Interface variants of a minibinder against a clostridial Spo0A C-terminal domain-containing protein

The starting design was an 81-residue minibinder that laid one strand along a strand of its target and rested a helix against a neighbouring target helix. The target was a sporulation initiation factor Spo0A C-terminal domain-containing protein from Clostridia. Structures and effects were computed rather than measured, with each effect drawn from a comparison of predicted interfaces.

Target sequence: MQHETTMNSDMASELREQMARPDRELGFYLVASNRELLNHMEGIMNRRGIFGVMDSNGRVHYLVDARKGTPLAARNIMATAQNVISRHLDGARTTKTQVRVAVSRVLSRYEWNVQLRGYRLLGEILRMTAVDVSLLNPISKRLYPEVASRQKLKPHQIERNIRYLFDDLASRESLGLAQSEDRLLLPCEDSLPVGRTIARLTEEVREMLEQFEGSELQLEELENMLQ

Starting binder sequence: NFLEEIYEQANDRFEESSDEVGAQPGDIAERTDTLTNAELTIKIISTMRRLPDGSKEVIQDVKVYDEDGNFLLPIVFTYIA

Backbone model:
Amino acid sequence: MQHETTMNSDMASELREQMARPDRELGFYLVASNRELLNHMEGIMNRRGIFGVMDSNGRVHYLVDARKGTPLAARNIMATAQNVISRHLDGARTTKTQVRVAVSRVLSRYEWNVQLRGYRLLGEILRMTAVDVSLLNPISKRLYPEVASRQKLKPHQIERNIRYLFDDLASRESLGLAQSEDRLLLPCEDSLPVGRTIARLTEEVREMLEQFEGSELQLEELENMLQ
Amino acid sequence: NFLEEIYEQANDRFEESSDEVGAQPGDIAERTDTLTNAELTIKIISTMRRLPDGSKEVIQDVKVYDEDGNFLLPIVFTYIA
Repeated sequence: MQHETTMNSDMASELREQMARPDRELGFYLVASNRELLNHMEGIMNRRGIFGVMDSNGRVHYLVDARKGTPLAARNIMATAQNVISRHLDGARTTKTQVRVAVSRVLSRYEWNVQLRGYRLLGEILRMTAVDVSLLNPISKRLYPEVASRQKLKPHQIERNIRYLFDDLASRESLGLAQSEDRLLLPCEDSLPVGRTIARLTEEVREMLEQFEGSELQLEELENMLQ
Repeated sequence: NFLEEIYEQANDRFEESSDEVGAQPGDIAERTDTLTNAELTIKIISTMRRLPDGSKEVIQDVKVYDEDGNFLLPIVFTYIA
């Protein structure tokens, strides 16, 4: 009796969810590769009174009103998603530009031989490590393979070019040939060990990025600074 | 409105091919639409399958990637047509 009533109610509910009302509701779910994007989308849906249910795979399921037609309902969801994605892309461009400006400023402190391949490679390395410091642990298994793949070089060629670049700077600084007031070579040292020097430069870049975040520079202003 | 425009274009083309779905349960039509611009790659996989009651189940998998290949906010629509 109670069991039979419960089973009938459960069957009706289940059938309703799977077979229901194609001209009344649109089902969709989100798959988040970026938790911030998912949270933003959820916030918008919640303000509209529409709540999602997360499944065991991390997908968030929604049912929205489609009584005016499924194409219109889907279009409204896509417009919402585009707004969320556009704001994310604008933020990502600002972050990429801030990193490029910070790397350029940090590198300009020192008198590198910019004709060396290592100079361009160092710039790429710092743009990567400023965003993800885990690449430094360990450099040989994380950073060098990634840079080498992007540059179509072998990992040992990356290390060799960077070492040559650092040795060149250290030589000019120790001989008093560098005119910059800033020195990367410490007073009690005669070399720039590759791993430690990359880590030090990465920290300088990240410190500068914190300054940019505090100033709230606009994307256009940052792009002008790259001149 | 790039994402919205691509979704509508995919639906227009998919609706044209939906008439080719057979009447037998399990008959299927599938269409993939891809567009790339400087910031995004968008891939939409639309599948229509004939159900036993004669209706058509639609599943649309909207995959949005950034220029580095990361998924941004993939959306999967499910409905009965």

The binder's fourth strand paired with the target through backbone hydrogen bonds from Val76 and Thr78 to target Tyr29 and Gly27. Binder Leu73, Ile75, Phe77 and Tyr79 filled a largely hydrophobic groove between the target's strand and helices. On the binder's first helix, Leu3, Glu4, Tyr7 and Glu8 covered the target helix from Ala74 to Gln82, while binder Leu40 and Val64 met target Ile85 farther along. Each variant was compared with the baseline, meaning the best design up to that point.

Consider lysine in place of Leu72, on the binder's fourth strand. Relative to the baseline, predicted affinity was greatly lowered. Leucine had rested against target Leu37 and made a backbone hydrogen bond to Ser33. The variant could not be placed reliably on the target, so its contacts were unknown. A positive charge may have been poorly tolerated beside this nonpolar patch, and leucine was retained.

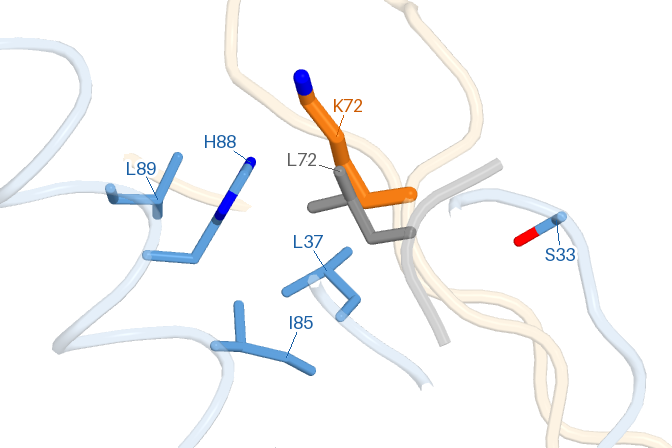
Lysine in place of Leu72 near target Ser33, Leu37 and Ile85, with the old side chain in gray, the new one in orange and target residues in blue. These views use one predicted model apiece and draw its polar contacts as dashes; the text goes by what most predictions agree on, which may be fewer bonds.

The predicted effect of serine in place of Tyr79 was much weaker binding. The tyrosine had lain against target Leu26 and Thr70 at one end of the groove, and without it no dependable arrangement of the complex emerged. Serine keeps a hydroxyl but has no ring and little reach, so it probably could not cover that surface. The baseline stood.

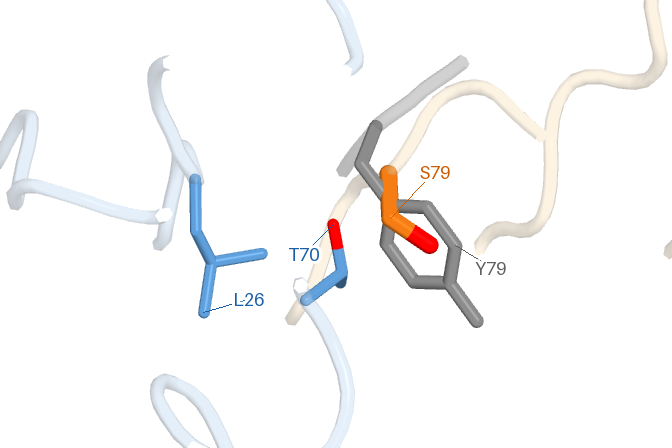
Serine in place of Tyr79, laid onto the earlier design's pose, with target Leu26 and Thr70.

Against the target, the variant with tryptophan in place of Leu73 and tyrosine in place of Phe77 was predicted to perform far worse than the baseline. Leu73 had fitted among target Leu37, Met41, Ala81 and Ile85, and Phe77 among Leu26, Phe28, Ala74, Ile77 and Met78. The variant's position on the target was uncertain. The bulky indole may have crowded the first pocket, or the new hydroxyl may have lacked a partner in the second, but neither mutation was tested alone. Both were dropped.

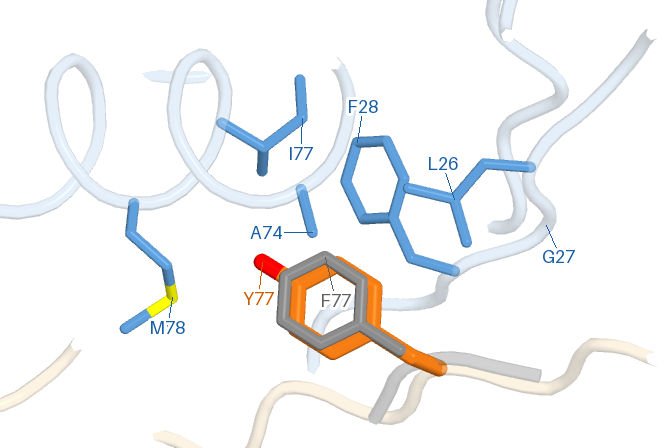
Tyrosine in place of Phe77, laid onto the earlier design's pose, among target Leu26, Phe28, Ala74, Ile77 and Met78.

Methionine in place of Phe2, together with tryptophan in place of Glu4, was expected to strengthen the complex. Phe2, just ahead of the first helix, had only grazed target Gln82, whereas methionine settled against it. Glu4 had touched target Arg75, and tryptophan kept that contact while reaching Met78 and Ala79. Binder Val62 also met target Met78, although Asn1 left target Gln82 and Thr78 lost a hydrogen bond to the Gly27 backbone. A broad indole plausibly suits this partly nonpolar helix face, but the credit could not be divided. Both mutations entered the baseline.

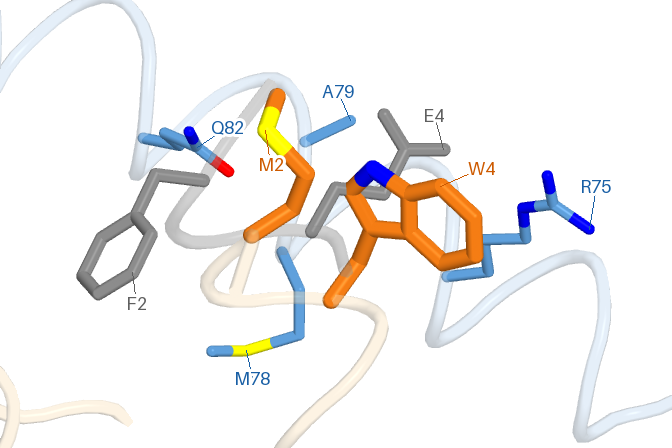
Tryptophan in place of Glu4 and methionine in place of Phe2, with target Arg75, Met78, Ala79 and Gln82.

In terms of predicted binding, asparagine in place of Ile45 was a step backward. Neither residue, on the binder's second strand, made a lasting contact with the target, so the contacts did not explain the result. Replacing a hydrophobic, strand-favoring residue with a polar one may have unsettled the binder's own fold. Isoleucine stayed.

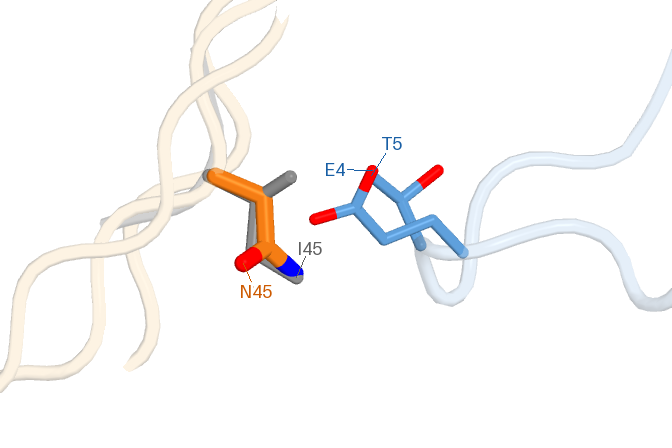
Asparagine in place of Ile45, with target Glu4 and Thr5.

With lysine in place of Glu8, the binder's modelled affinity was lowered. The glutamate, on the first helix, had leaned on target Arg75 and formed a salt bridge with it, whereas lysine found no steady partner. Binder Trp4 also lost target Ala79, and Val62 lost Met78. The charge reversal presumably replaced attraction to the arginine with repulsion, and it was not carried forward.

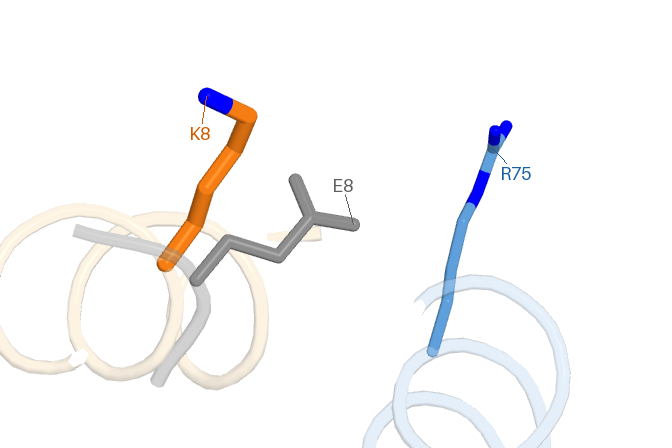
Lysine in place of Glu8, with target Arg75.

The computed effect of phenylalanine in place of Tyr7 was that binding became much weaker. Tyrosine had touched both Ala74 and Met78 of the target, while phenylalanine reached only Met78, and binder Val62 lost its own contact with that methionine. The penalty was large for the removal of a hydroxyl. That group may have helped seat the first helix, although no hydrogen bond to the target was evident and the contacts explained the result only in part. Tyrosine was kept.

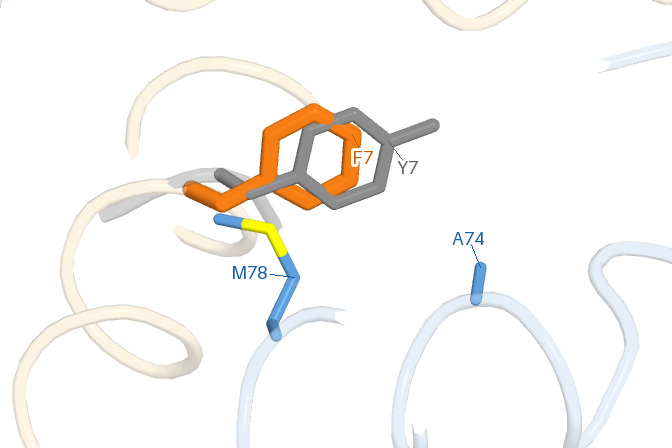
Phenylalanine in place of Tyr7, with target Ala74 and Met78.

The variant with isoleucine in place of Val64, on the binder's third strand, was predicted to perform better than the baseline. Both side chains lay against target Ile85, and no new partner appeared. Isoleucine preserves the branching that suits a strand while adding a carbon, so it may have filled the same hydrophobic contact more completely. Ile64 joined Met2 and Trp4 in the baseline.

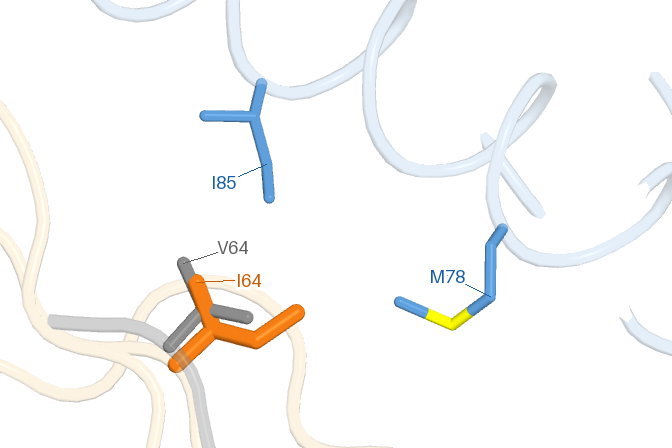
Isoleucine in place of Val64, with target Met78 and Ile85.

Valine in place of Leu3, combined with phenylalanine in place of Tyr79, was expected to weaken the complex. Val3 retained the packing and backbone hydrogen bond to target Gln82, and Phe79 still met Leu26 and Thr70. Elsewhere, binder Trp4 and Glu8 gained packing against target Met78 and Arg75, respectively, while Leu72 lost target Ile85. These shifts offered no clear explanation. Valine's lower preference for helices or the missing tyrosine hydroxyl could have been responsible, and neither mutation was kept.

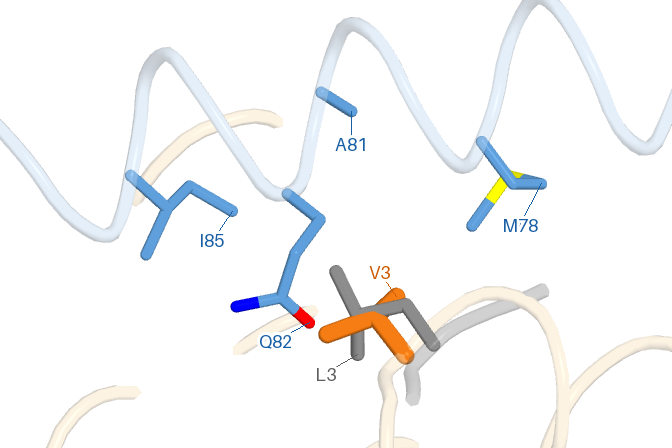
Valine in place of Leu3, with target Met78, Ala81, Gln82 and Ile85.

In terms of modelled binding, glutamine in place of Trp4 with alanine in place of Leu40 was a loss relative to the baseline. Tryptophan had covered target Arg75 and Ala79, whereas glutamine merely brushed Gln82. Leu40 had reached from a loop to target Ile85 and Leu89, and alanine held neither. Both mutations removed nonpolar packing against the target helix, so either could have contributed. The baseline was unchanged.

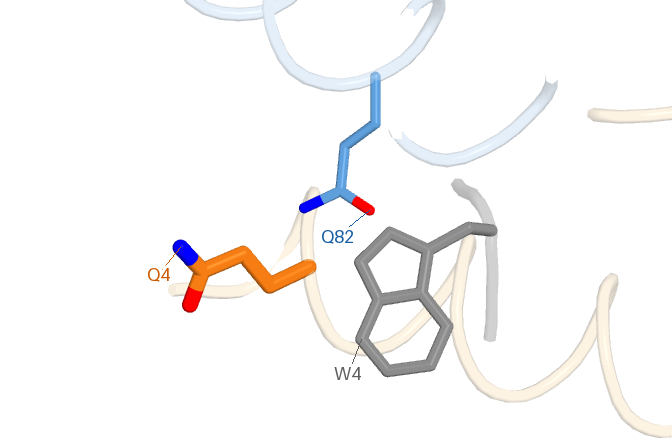
Glutamine in place of Trp4, with the old binder laid onto the new pose, near target Gln82.

Consider isoleucine in place of Tyr79. Relative to the baseline, computed affinity was lowered. The binder shifted, and residue 79 left target Leu26 and Thr70 for the target's Val64. Binder Asp61 formed a salt bridge with target Arg59, Pro74 moved from target Val31 to Arg59, and Leu73 moved from target Met41 to Leu38. The salt bridge from binder Glu39 to target Arg93 was lost. Hydrophobicity alone therefore seemed insufficient at position 79, where a flat ring may have helped hold the strand in place. Tyrosine again remained.

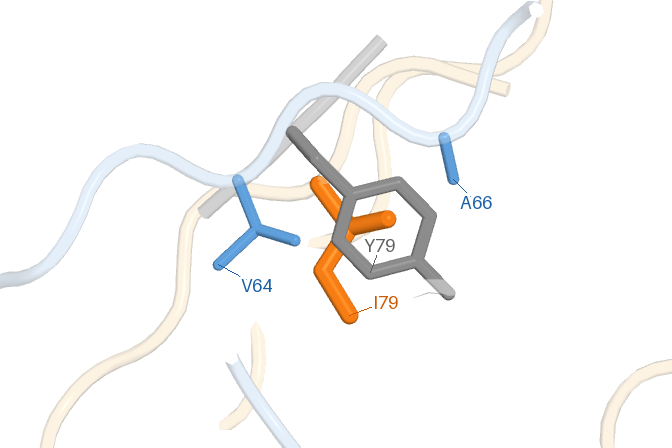
Isoleucine in place of Tyr79, with the old binder laid onto the new pose, near target Val64 and Ala66.

The predicted effect of glutamine in place of Pro74 was stronger binding. Both residues lay against target Val31 and shared a backbone hydrogen bond with it. The pose shifted, however, and binder Phe71 gained packing against target Val31 and Ala32 and a backbone hydrogen bond to Ser33. In exchange, Leu72 left target Leu37 and Ile85, and Glu39 lost its salt bridge to target Arg93. Proline restricts the backbone, so its removal may have let this end of the binder strand follow the target strand more closely. Gln74 was carried forward.

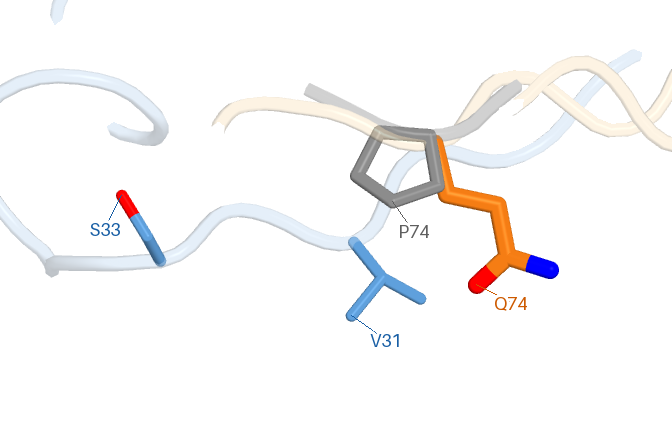
Glutamine in place of Pro74, with target Val31 and Ser33.

Against the target, the variant with tyrosine in place of Ile75 and leucine in place of Thr78 was predicted to perform far worse than the baseline. Tyr75 kept the isoleucine's contacts with target Phe28, Leu30 and Ile77 and added Met78 and Ala81. Leu78 kept the backbone bond to target Gly27 and added Leu15, Arg16 and Met19. The binder moved, bringing like charges together: its Glu39 approached target Asp90, and its Arg49 approached target Arg16. Binder Leu40 gained target Leu89, but Val62 lost Met78 and Leu73 lost Ala81. Crowding and repulsion may have outweighed the added packing, though neither mutation could be blamed alone. Both were discarded.

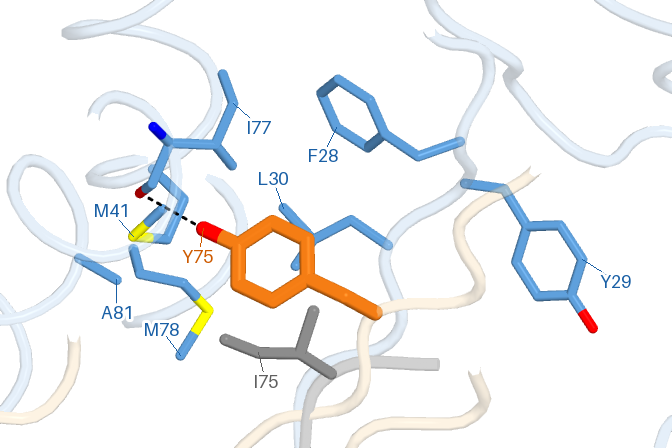
Tyrosine in place of Ile75, among target Phe28, Leu30, Ile77, Met78 and Ala81.

Histidine in place of Leu72, together with lysine in place of Ile80, was expected to leave the strength of the complex about unchanged. His72 preserved the backbone hydrogen bonds to target Ser33 and touched Ile85 and Leu89. Ile80 had only skimmed target Asp23, so little was given up when lysine made no lasting contact. Binder Glu39 gained a hydrogen bond to target Ser86 and Leu40 reached Gln82, while Met2 lost Gln82 and Phe71 lost Val31 and Ala32. Gains and losses apparently balanced, and the baseline was retained.

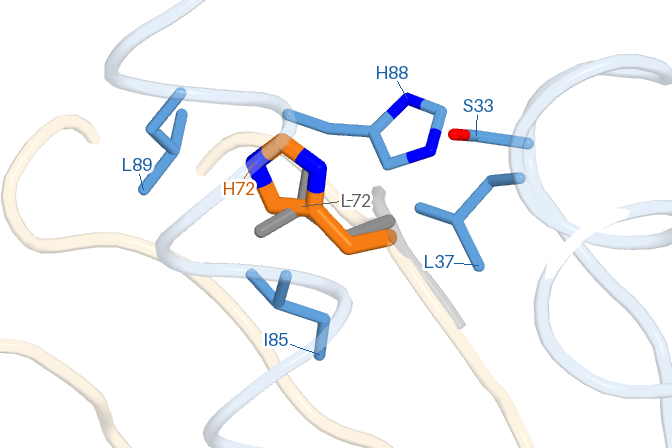
Histidine in place of Leu72, with target Ser33, Leu37, Ile85 and Leu89.

In terms of computed binding, phenylalanine in place of Ile75 was a step backward. The ring kept target Phe28, Leu30 and Ile77 and also reached Met41, Met78 and Ala81. Binder Leu72 regained target Leu37 and Ile85, but Phe77 lost Ala74. As in the variant containing Tyr75, a wider set of contacts accompanied a poorer prediction, suggesting that an aromatic ring overfilled this part of the groove. Isoleucine was kept.

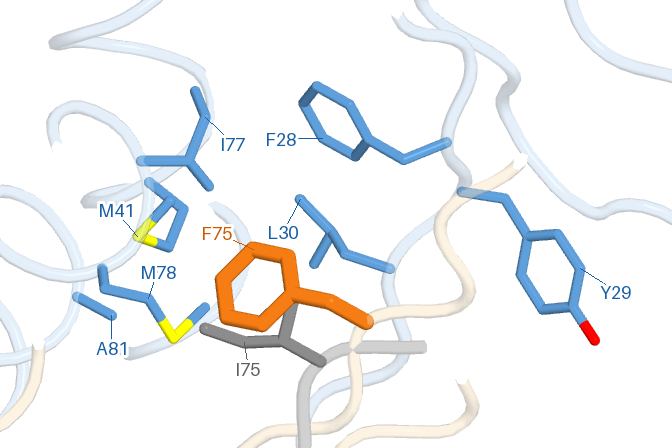
Phenylalanine in place of Ile75, among target Phe28, Leu30, Met41, Ile77, Met78 and Ala81.

With proline in place of Asp68, predicted affinity was neither appreciably raised nor lowered. The position lay in the loop leading to the binder's fourth strand, and neither residue engaged the target consistently. The loop seemed to tolerate both the lost charge and the stiffer backbone, but the mutation was not adopted.

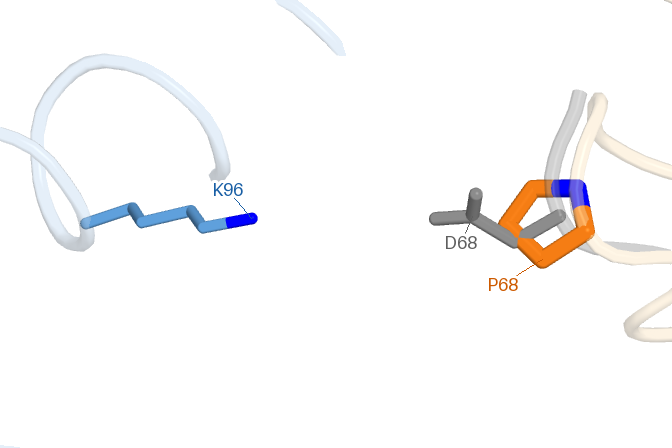
Proline in place of Asp68, with target Lys96.

The expected effect of alanine in place of Leu72 was that binding stayed about the same. Alanine maintained the backbone hydrogen bonds to target Ser33 and touched Ile85. Binder Asp66 gained target Leu89, while Met2 lost Gln82 and Phe71 lost its backbone bond to Ser33. Together with the histidine variant, this suggested that position 72 contributed mainly through its backbone once Gln74 was present. Lysine had been tried only in the starting design, where leucine still lay against target Leu37. The baseline stood.

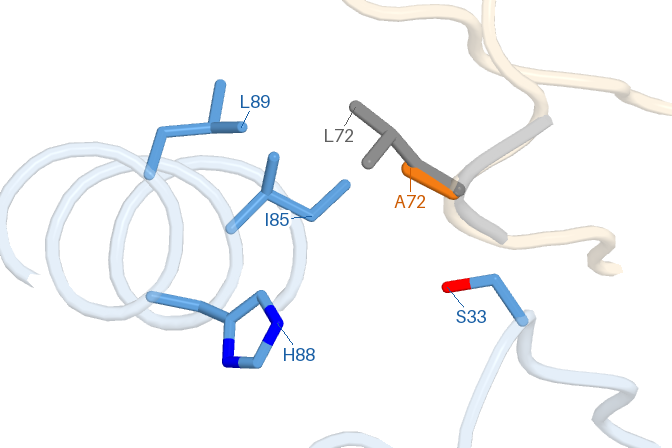
Alanine in place of Leu72, with target Ser33, Ile85, His88 and Leu89.

The best design overall carried methionine in place of Phe2, tryptophan in place of Glu4, isoleucine in place of Val64 and glutamine in place of Pro74. It was predicted to bind far better than the starting design, and its interface was modelled with confidence.

Final binder sequence: NMLWEIYEQANDRFEESSDEVGAQPGDIAERTDTLTNAELTIKIISTMRRLPDGSKEVIQDVKIYDEDGNFLLQIVFTYIA

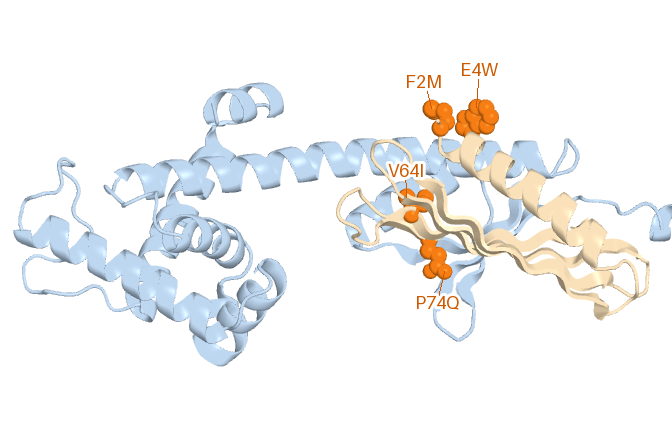
The whole final complex, with the target in pale blue, the binder in pale orange and the side chains that differ from the start as orange spheres.

Taken together, the predictions favored a binder strand paired with the target from Gly27 to Ser33, through the backbones of binder residues 72, 74, 76 and 78, with glutamine preferred to proline at 74. The groove beside it was best served by closely fitted side chains: leucine at 73, isoleucine at 75, phenylalanine at 77 and tyrosine at 79. Along the target helix, the predictions favored tyrosine at binder position 7 against Ala74 and Met78, an acidic residue at 8 facing Arg75, and the Met2 and Trp4 pair flanking Leu3. Binder Leu40 and Ile64 supplied aliphatic cover for target Ile85.

Binder positions 68 and 80 appeared permissive, as did 72 toward alanine or histidine in the Gln74 background. The predictions disfavored lysine at 8 or 72, aromatic rings at 75, enlarging 73 and 77 together, trimming 4 and 40 together, and removing the hydroxyl at 7 or the ring at 79. They also disfavored asparagine at 45, even though that position made no steady contact with the target.